Side-chain edits in an antibody Fv directed at a Serratia ATP-grasp protein

A tryptophan on a short stretch of helix is the most distinctive residue of this site, which lies on an ATP-grasp domain-containing protein from Serratia. The binder is an antibody Fv of 230 residues, made of a heavy variable domain (VH) and a light one (VL). Every structure described here is a model, and every binding outcome is computed rather than measured.

Target sequence: MNEKLGIPLKVWNGIEFGSYIEIAQEVQSKSDDTKRWIALYALQKMTEEMKNSVHSYDFIKKSKDFMYCVVDFEIPIRIIEFNDGFDVGDAVNLKYFTADTEDELVSIFKKEGINPELFVPPWRCDYPT

Starting design: VH: QVQLVQSGAEVKKPGASVKVSCKASGYNLFFAYIEWVRQAPRQGLEWMGEIDFFDGSTRLNQKFKDRVTMTRDTSTSTVYMELSSLRSEDTAVYYCARSPYRRLIRYWGQGTLVTVSS VL: DIVMTQTPLSLSVTPGQPASISCRSSQSLENDLGYIMMYWYLHKPGQPPQLLIYEADYRDSGVPDRFSGSGSGTDFTLKISRVEAEDVGVYYCMQAVQYPRTFGGGTKVEIK

In silico complex, binder last:
């Protein structure tokens, strides 16, 4: 466990080793016809090329000067029921929060009711990729 | 909707080359890796290599490294596997597959039959 | 290269009965982060391989709960609690702890 963030240490170490730049959790959706994810992006692990790529999401581009970004979004189940290849671009009700410090991340987790113990690597929760 | 779509079947003579394409749809290219796996008739699955779609770097199975080239075209979201100096043993179905974060080979193309015959 | 050895080579199973497939690796499949980089696939003729189990015991999305994986170190097992007609095919284990990725030789499952 990362003691300050409350994130499982094995999950957090994957960011530090560069295995991934985001971690995620699937959470209960507000609607019966969507699925919902919360993700934490370690923006400081992205190169400027990655942040500014035409393939980069709007919330990444708008957050590029911060150390971290937390995003909360839903995807309609009808889109999910088609093959793989849906992504965050199919999202509805997307909101995001920026942070420069771990203390600010903890504040976001508390304010938004996010349980950091539930973060997993993206493939463990079918995070849209 | 979004999926891996491979080029059609090919018939080749020994000594020729084949280039199989694999179009991957979707916008998230970070940690997007495409694997190539083949299966010869009545044989098991054999990993050939992988390509990082973002930077084009590759990891090739040493068995094929002198004969296989993997490339990508980011503007068309397409990867290519070229196998040269074909032999009859190279007759197989060739699959491309997406390997999110190199952690698991999860999403597979439909396969491309390559037949090498004299 | 890591050698993956599957047993048995084939199974003939009465519908509704359990099946068990073993995979043994020539070395540990645990990576430096503590993940077990071991996978099970089902390959039906005319279809691409289908991922069933990743990291030894995680069932992929959409895979029925009659499939389960277990094991650690070098010994791994795939179990099907009740074999159905749609489960017919060749099952492969695979390791991704190091390059090249290597598959087991396959286990053919048939209904008798």
């Amino acid at each position: 466990m990362n003691e300050k963030l409350g994130i499982p240490l094995k999950v957090w170490n994957g960011i530090e080793f560069g295995s991934y730049i985001e971690i995620a959790q699937e959470v209960q959706s507000k609607s019966d016809d969507t699925k919902r994810w919360i993700a934490l992006y370690a923006l400081q692990k992205m190169t400027e090329e990655m942040k500014n790529s035409v393939h980069s999401y709007d919330f990444i581009k708008k957050s590029k000067d911060f150390m971290y970004c937390v995003v909360d979004f839903e995807i309609p189940i009808r889109i999910i029921e088609f093959n793989d290849g849906f992504d965050v671009g199919d999202a509805v009700n997307l909101k995001y929060f920026t942070a420069d410090t771990e203390d600010e991340l903890v504040s976001i987790f508390k304010k938004e009711g996010i349980n950091p113990e539930l973060f997993v690597p993206p493939w463990r929760c079918d995070y849209p990729t | 909707q979004v999926q891996l779509v491979q080029s059609g079947a090919e018939v080749k003579k020994p000594g020729a080359s084949v280039k199989v394409s694999c179009k991957a749809s979707g916008y998230n290219l970070f940690f997007a890796y495409i694997e190539w796996v083949r299966q010869a008739p009545r044989q098991g699955l054999e990993w050939m290599g992988e390509i990082d779609f973002f930077d084009g770097s590759t990891r090739l199975n040493q068995k094929f490294k002198d004969r296989v080239t993997m490339t990508r075209d980011t503007s068309t979201s397409t990867v290519y596997m070229e196998l040269s100096s074909l032999r009859s043993e190279d007759t197989a179905v060739y699959y491309c597959a997406r390997s999110p974060y190199r952690r698991l080979i999860r999403y597979w193309g439909q396969g491309t039959l390559v037949t090498v015959s004299s | 290269d890591i050698v993956m050895t599957q047993t048995p080579l084939s199974l003939s199973v009465t519908p509704g009965q359990p099946a068990s497939i073993s995979c043994r690796s020539s070395q540990s499949l645990e990576n430096d982060l503590g993940y077990i980089m071991m996978y099970w696939y089902l390959h039906k003729p005319g279809q691409p391989p289908q991922l069933l189990i990743y990291e030894a015991d995680y069932r992929d999305s959409g895979v029925p709960d009659r499939f389960s994986g277990s094991g650690s170190g070098t010994d791994f097992t795939l179990k099907i609690s009740r074999v159905e007609a749609e489960d017919v095919g060749v099952y492969y284990c695979m390791q991704a702890v190091q390059y090249p990725r290597t598959f087991g030789g396959g286990t053919k499952v048939e209904i008798k």

Numbering runs sequentially along each chain and follows no antibody convention. Binder residues are marked VH or VL, and unmarked residues belong to the target.

In the starting model, the tryptophan, Trp123, is surrounded by CDR-H3 and by residues in and beside CDR-L2, which also meet Arg124 and Asp126. CDR-L1 lies against the helical residues Lys10 and Phe17, while CDR-H1 reaches the Gly18–Ile21 loop and the region from Met46 to Tyr57. Each step makes one edit in the parent sequence, the best design so far, and only an improvement is carried forward.

1. Per the model, VH R103S in CDR-H3 probably leaves affinity for the target about the same. The arginine hydrogen-bonds to Ser19 and rests against Trp123, whereas serine holds no lasting contact, and some contacts shift in CDR-H1 and CDR-L1. The arginine's interactions appear to bring little net benefit, perhaps because a flexible, charged side chain is costly to immobilize and strip of water. The edit is not kept.

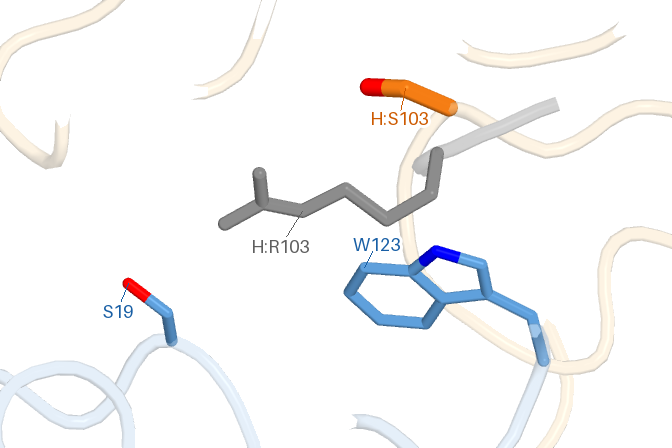
VH R103S beside Ser19 and Trp123, with the old side chain in gray, the new one in orange and target residues in blue. Dashes in these pictures mark polar contacts in a single prediction; the text goes by what most predictions agree on, which may be fewer bonds.

2. What VL E55T in CDR-L2 produces is far weaker predicted binding. The glutamate accepts a hydrogen bond from Trp123 and forms a salt bridge with Arg124. With threonine the model settles on no reliable arrangement, so the new contacts cannot be read. A short, neutral side chain presumably lacks both the reach and the charge to serve these neighboring residues. VL Glu55 stays.

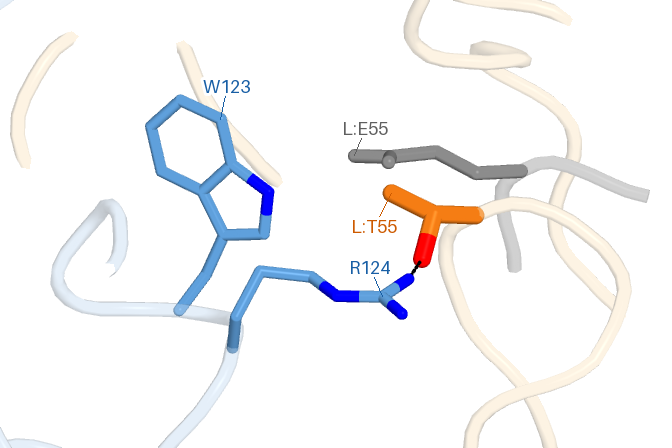
VL E55T, shown with Trp123 and Arg124.

3. Following VH F31W in CDR-H1, the complex shows essentially unchanged computed binding. Phenylalanine lies along Gly18, Ser19, Tyr20 and Ile21. Tryptophan retains only Ile21, while the backbone of VH Asn28 gains a hydrogen bond to Asp87. Either these changes offset each other or the lost contacts matter little. The parent sequence stands.

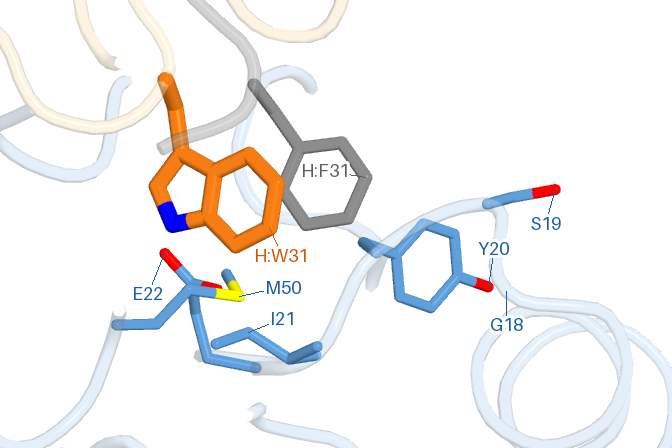
VH F31W, shown with the Gly18–Glu22 segment and Met50.

4. For the binder carrying VH R103F, association with the target is predicted to be favored over that of the parent sequence. Phenylalanine gives up the hydrogen bond to Ser19 but stays against Trp123. CDR-H1 also rearranges: VH Tyr27 meets Gly85, VH Asn28 and VH Phe30 replace VH Leu29 at His55, and VH Phe31 leaves Ser19 and Tyr20. Since serine at this position changed little, the gain plausibly comes from setting a nonpolar ring beside the indole, more than from removing the charge. The edit is carried forward.

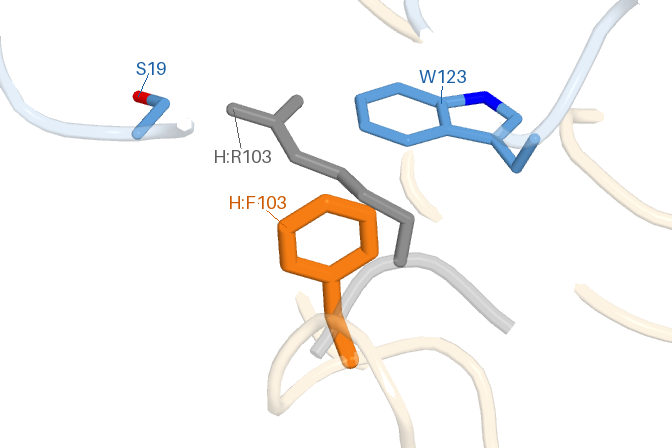
VH R103F, shown with Ser19 and Trp123.

5. VL Y35F in CDR-L1 likely makes a better binder than the parent sequence, according to the model. Both rings contact Lys10 and Pro121, but only tyrosine hydrogen-bonds to Tyr20. A hydroxyl at an interface must give up bonds to water, and this one may not recover that cost, so the ring fares better without it. The edit joins VH R103F in the parent sequence.

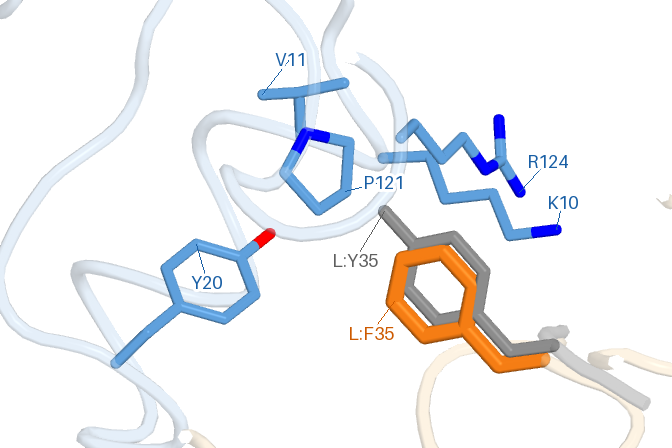
VL Y35F, shown with Lys10, Val11, Tyr20, Pro121 and Arg124.

6. Set against the parent sequence, VL Y58W in CDR-L2 is predicted to underperform by a wide margin. Tyrosine both lies against Arg124 and hydrogen-bonds to it, while tryptophan keeps the contact and loses the bond. Unlike the hydroxyl in step 5, this one seems to be valuable, although the bulk of the indole could also contribute to the loss. VL Tyr58 is retained.

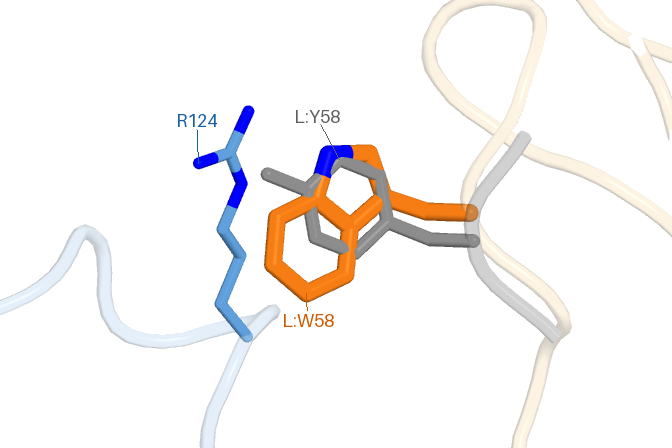
VL Y58W, shown with Arg124.

7. In the model, VH F30I in CDR-H1 probably has little effect on affinity. Phenylalanine touches His55 in the parent sequence. Isoleucine touches His55 and Ser56, and nearby VH Tyr27 reaches Asp87 and VH Phe31 reaches Ile21. A branched aliphatic group apparently serves about as well as an aromatic ring here. With no clear gain, the edit is set aside.

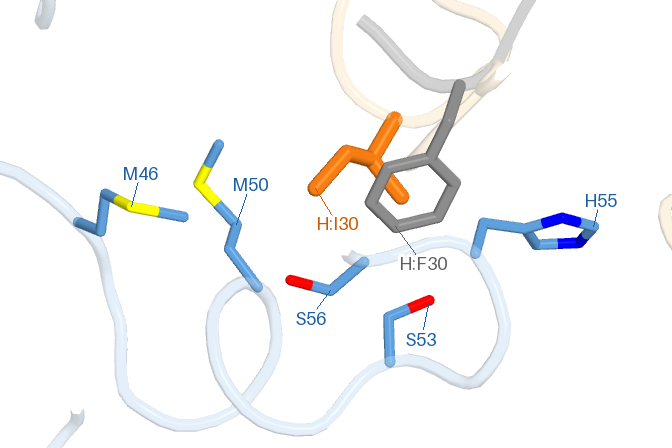
VH F30I, shown with Met46, Met50, Ser53, His55 and Ser56.

8. What VH F31G produces is nearly unaltered predicted binding. The phenylalanine now leans on Met50, and glycine, having no side chain, makes no persistent contact. Together with step 3, this suggests that the position contributes little, since neither enlarging nor removing the ring makes much difference. The parent sequence keeps VH Phe31.

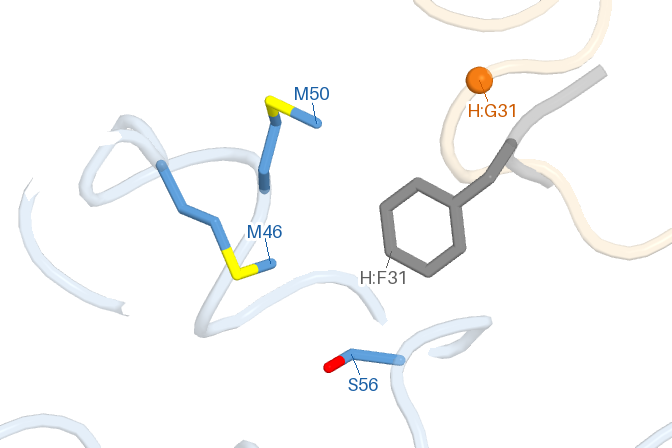
VH F31G, shown with Met46, Met50 and Ser56.

9. Following VL F35Q, the complex shows severely impaired computed binding. Phenylalanine sits against Lys10 and Pro121, but the glutamine variant cannot be placed with any certainty. The proline ring and the methylene groups of lysine offer a nonpolar surface, for which a flexible, polar amide is probably a poor partner. The edit is discarded.

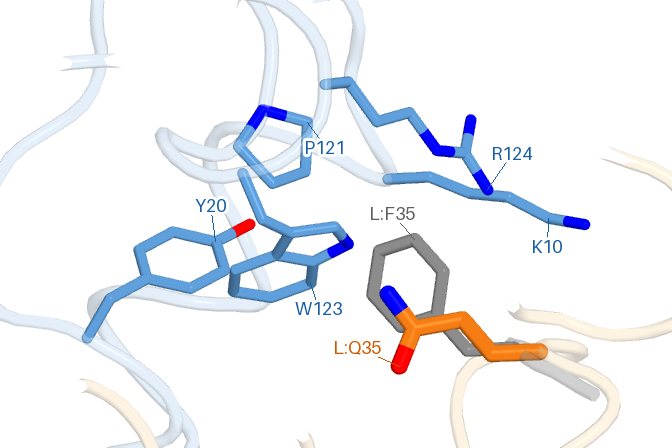
VL F35Q, shown with Lys10, Tyr20, Pro121, Trp123 and Arg124.

10. For the binder carrying VH F30Q, modeled association is disfavored relative to the parent sequence. Glutamine preserves the contact with His55 and even adds a hydrogen bond to Ser53. Because isoleucine was tolerated, the position seems to prefer nonpolar character, and the new bond may not repay the cost of desolvating an amide. VH Phe30 remains.

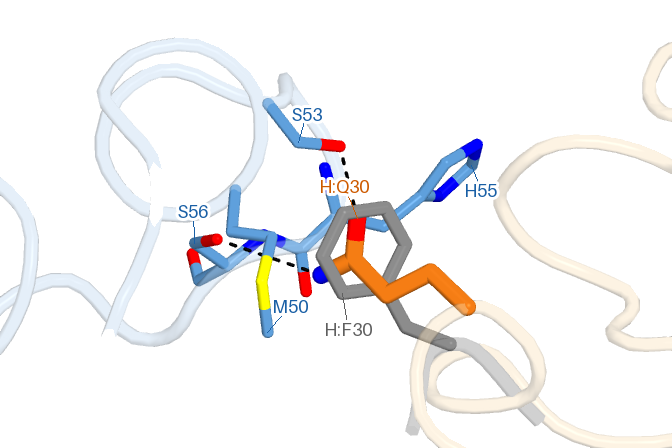
VH F30Q, shown with Met50, Ser53, His55 and Ser56.

11. VL S61K in CDR-L2 gives a binder expected to be on par with the parent sequence. Serine hydrogen-bonds to Asp126, whereas lysine lies against it without forming a salt bridge. Elsewhere, VH Gln3 meets Asp84 and VH Phe30 meets Ser56. Placing opposite charges close together seems to bring no net advantage here, and the edit is not adopted.

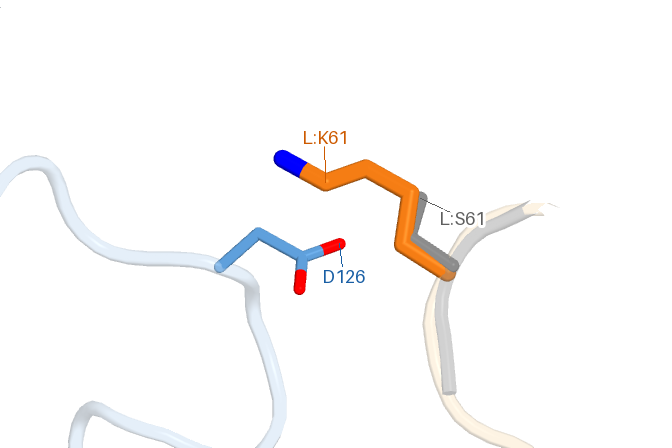
VL S61K, shown with Asp126.

12. Set against the parent sequence, VL A96L in CDR-L3 is predicted to outperform it. Neither alanine nor leucine makes steady contact with the target. The differences appear in CDR-H1, where VH Asn28 gains Tyr57, VH Leu29 regains His55, and VH Phe30 moves from His55 to Met46. The larger side chain might alter packing within the Fv and so adjust how its loops are presented, but the contacts do not establish a cause. The edit is carried forward.

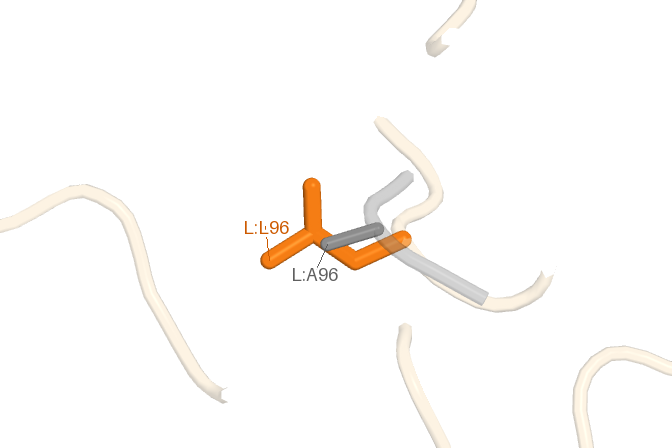
VL A96L, with no target residue near enough to be drawn.

13. Per the model, VL R101Y, also in CDR-L3, probably does not alter affinity appreciably. Neither side chain engages the target in a lasting way. VH Arg106 comes to rest against Trp123, to no evident benefit. The parent sequence is unchanged.

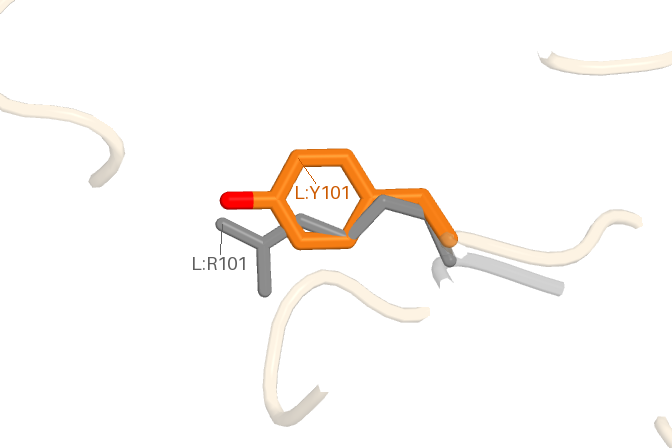
VL R101Y, with no target residue close enough to appear.

14. What VH R106Y in CDR-H3 produces is weaker predicted binding. Arginine donates a hydrogen bond to the backbone of Trp123, while tyrosine finds no stable partner. VL Tyr54 also loses Arg124, VH Leu29 loses His55 and VH Phe31 loses Tyr20, and a new backbone hydrogen bond between VH Gln1 and Asp84 does not compensate. The arginine's long reach to the backbone may help seat the rest of the interface. It stays in place.

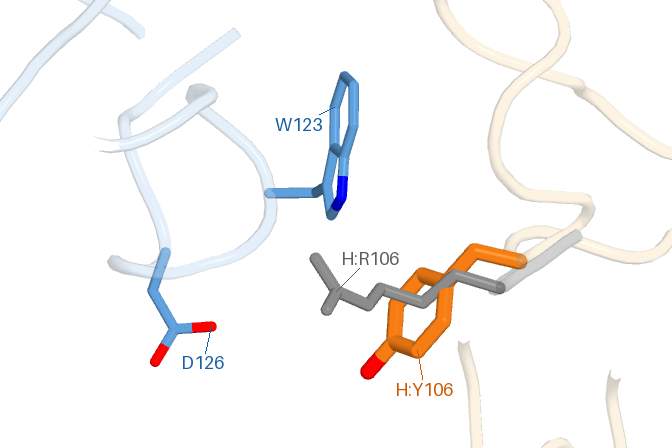
VH R106Y, shown with Trp123 and Asp126.

15. Following VL F35S, the complex shows impaired binding in the model. Where phenylalanine covers Lys10 and Pro121, serine only grazes Lys10. VH Leu29 and VH Phe31 again lose His55 and Tyr20, respectively, although VH Gln1 gains a backbone hydrogen bond with Phe86. With tyrosine, glutamine and serine all ranking below phenylalanine, a sizable nonpolar side chain appears to suit this position best. The edit is dropped.

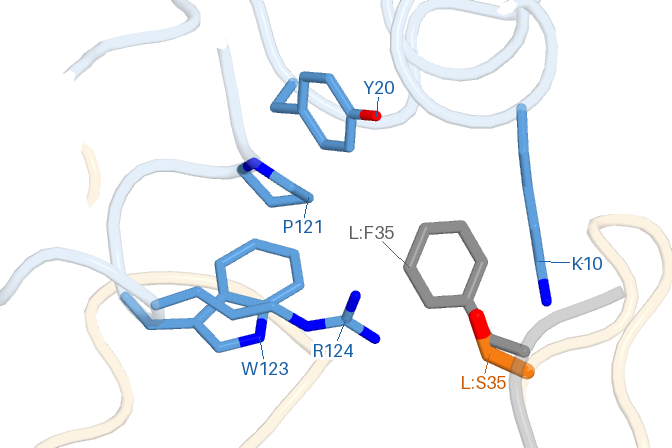
VL F35S, shown with Lys10, Tyr20, Pro121, Trp123 and Arg124.

16. For the binder carrying VH G26Y in CDR-H1, predicted association is on par with the parent sequence. Glycine merely brushes Gly85, Phe86 and Asp87, and tyrosine makes fuller contact with the same loop. That contact may be worth little, or it may be offset by the loss of glycine's backbone freedom. The edit is not kept.

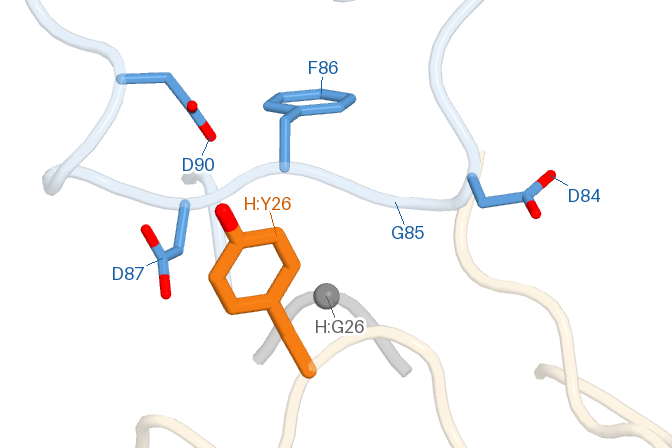
VH G26Y, shown with the Asp84–Asp87 segment and Asp90.

The best design overall carries VH R103F, VL Y35F and VL A96L. It is predicted to bind far better than the starting design, and its interface is modeled with confidence.

Final design: VH: QVQLVQSGAEVKKPGASVKVSCKASGYNLFFAYIEWVRQAPRQGLEWMGEIDFFDGSTRLNQKFKDRVTMTRDTSTSTVYMELSSLRSEDTAVYYCARSPYRFLIRYWGQGTLVTVSS VL: DIVMTQTPLSLSVTPGQPASISCRSSQSLENDLGFIMMYWYLHKPGQPPQLLIYEADYRDSGVPDRFSGSGSGTDFTLKISRVEAEDVGVYYCMQLVQYPRTFGGGTKVEIK

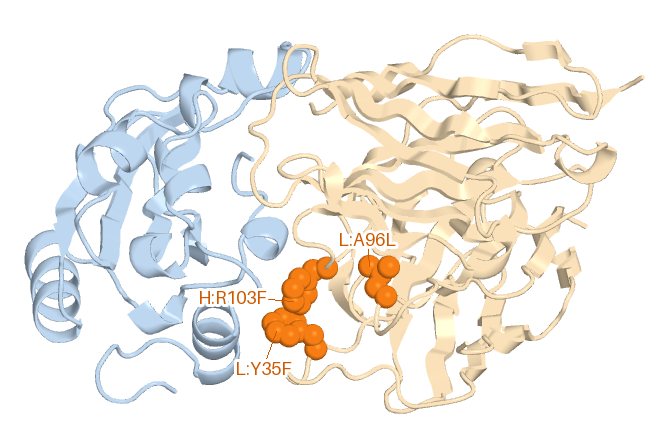
The final complex, with the target in pale blue, the binder in pale orange and the side chains that differ from the start as orange spheres.

The predictions favor a binder that encloses Trp123 with nonpolar side chains while supplying specific polar partners to it and to Arg124. Phenylalanine is the preferred residue of those tried at VH 103, where in the final model it touches Ser19, Tyr20 and Trp123. VH Tyr101, VH Leu104 and VL Tyr54 complete the enclosure, although no edit tests them. The polar partners are the carboxylate of VL Glu55, the hydroxyl-bearing ring of VL Tyr58 and the long hydrogen-bond donor VH Arg106.

Around this center, the models favor phenylalanine at VL 35 against Lys10 and Pro121, a hydrophobic residue such as phenylalanine or isoleucine at VH 30, and leucine over alanine at VL 96, where the effect seems indirect. VH 26, VH 31, VL 61 and VL 101 tolerate the edits tried without gaining from them. The changes to avoid, by these predictions, are polar side chains at VL 35 or VH 30 and replacements that sacrifice the hydrogen bonds or the salt bridge to Trp123 and Arg124.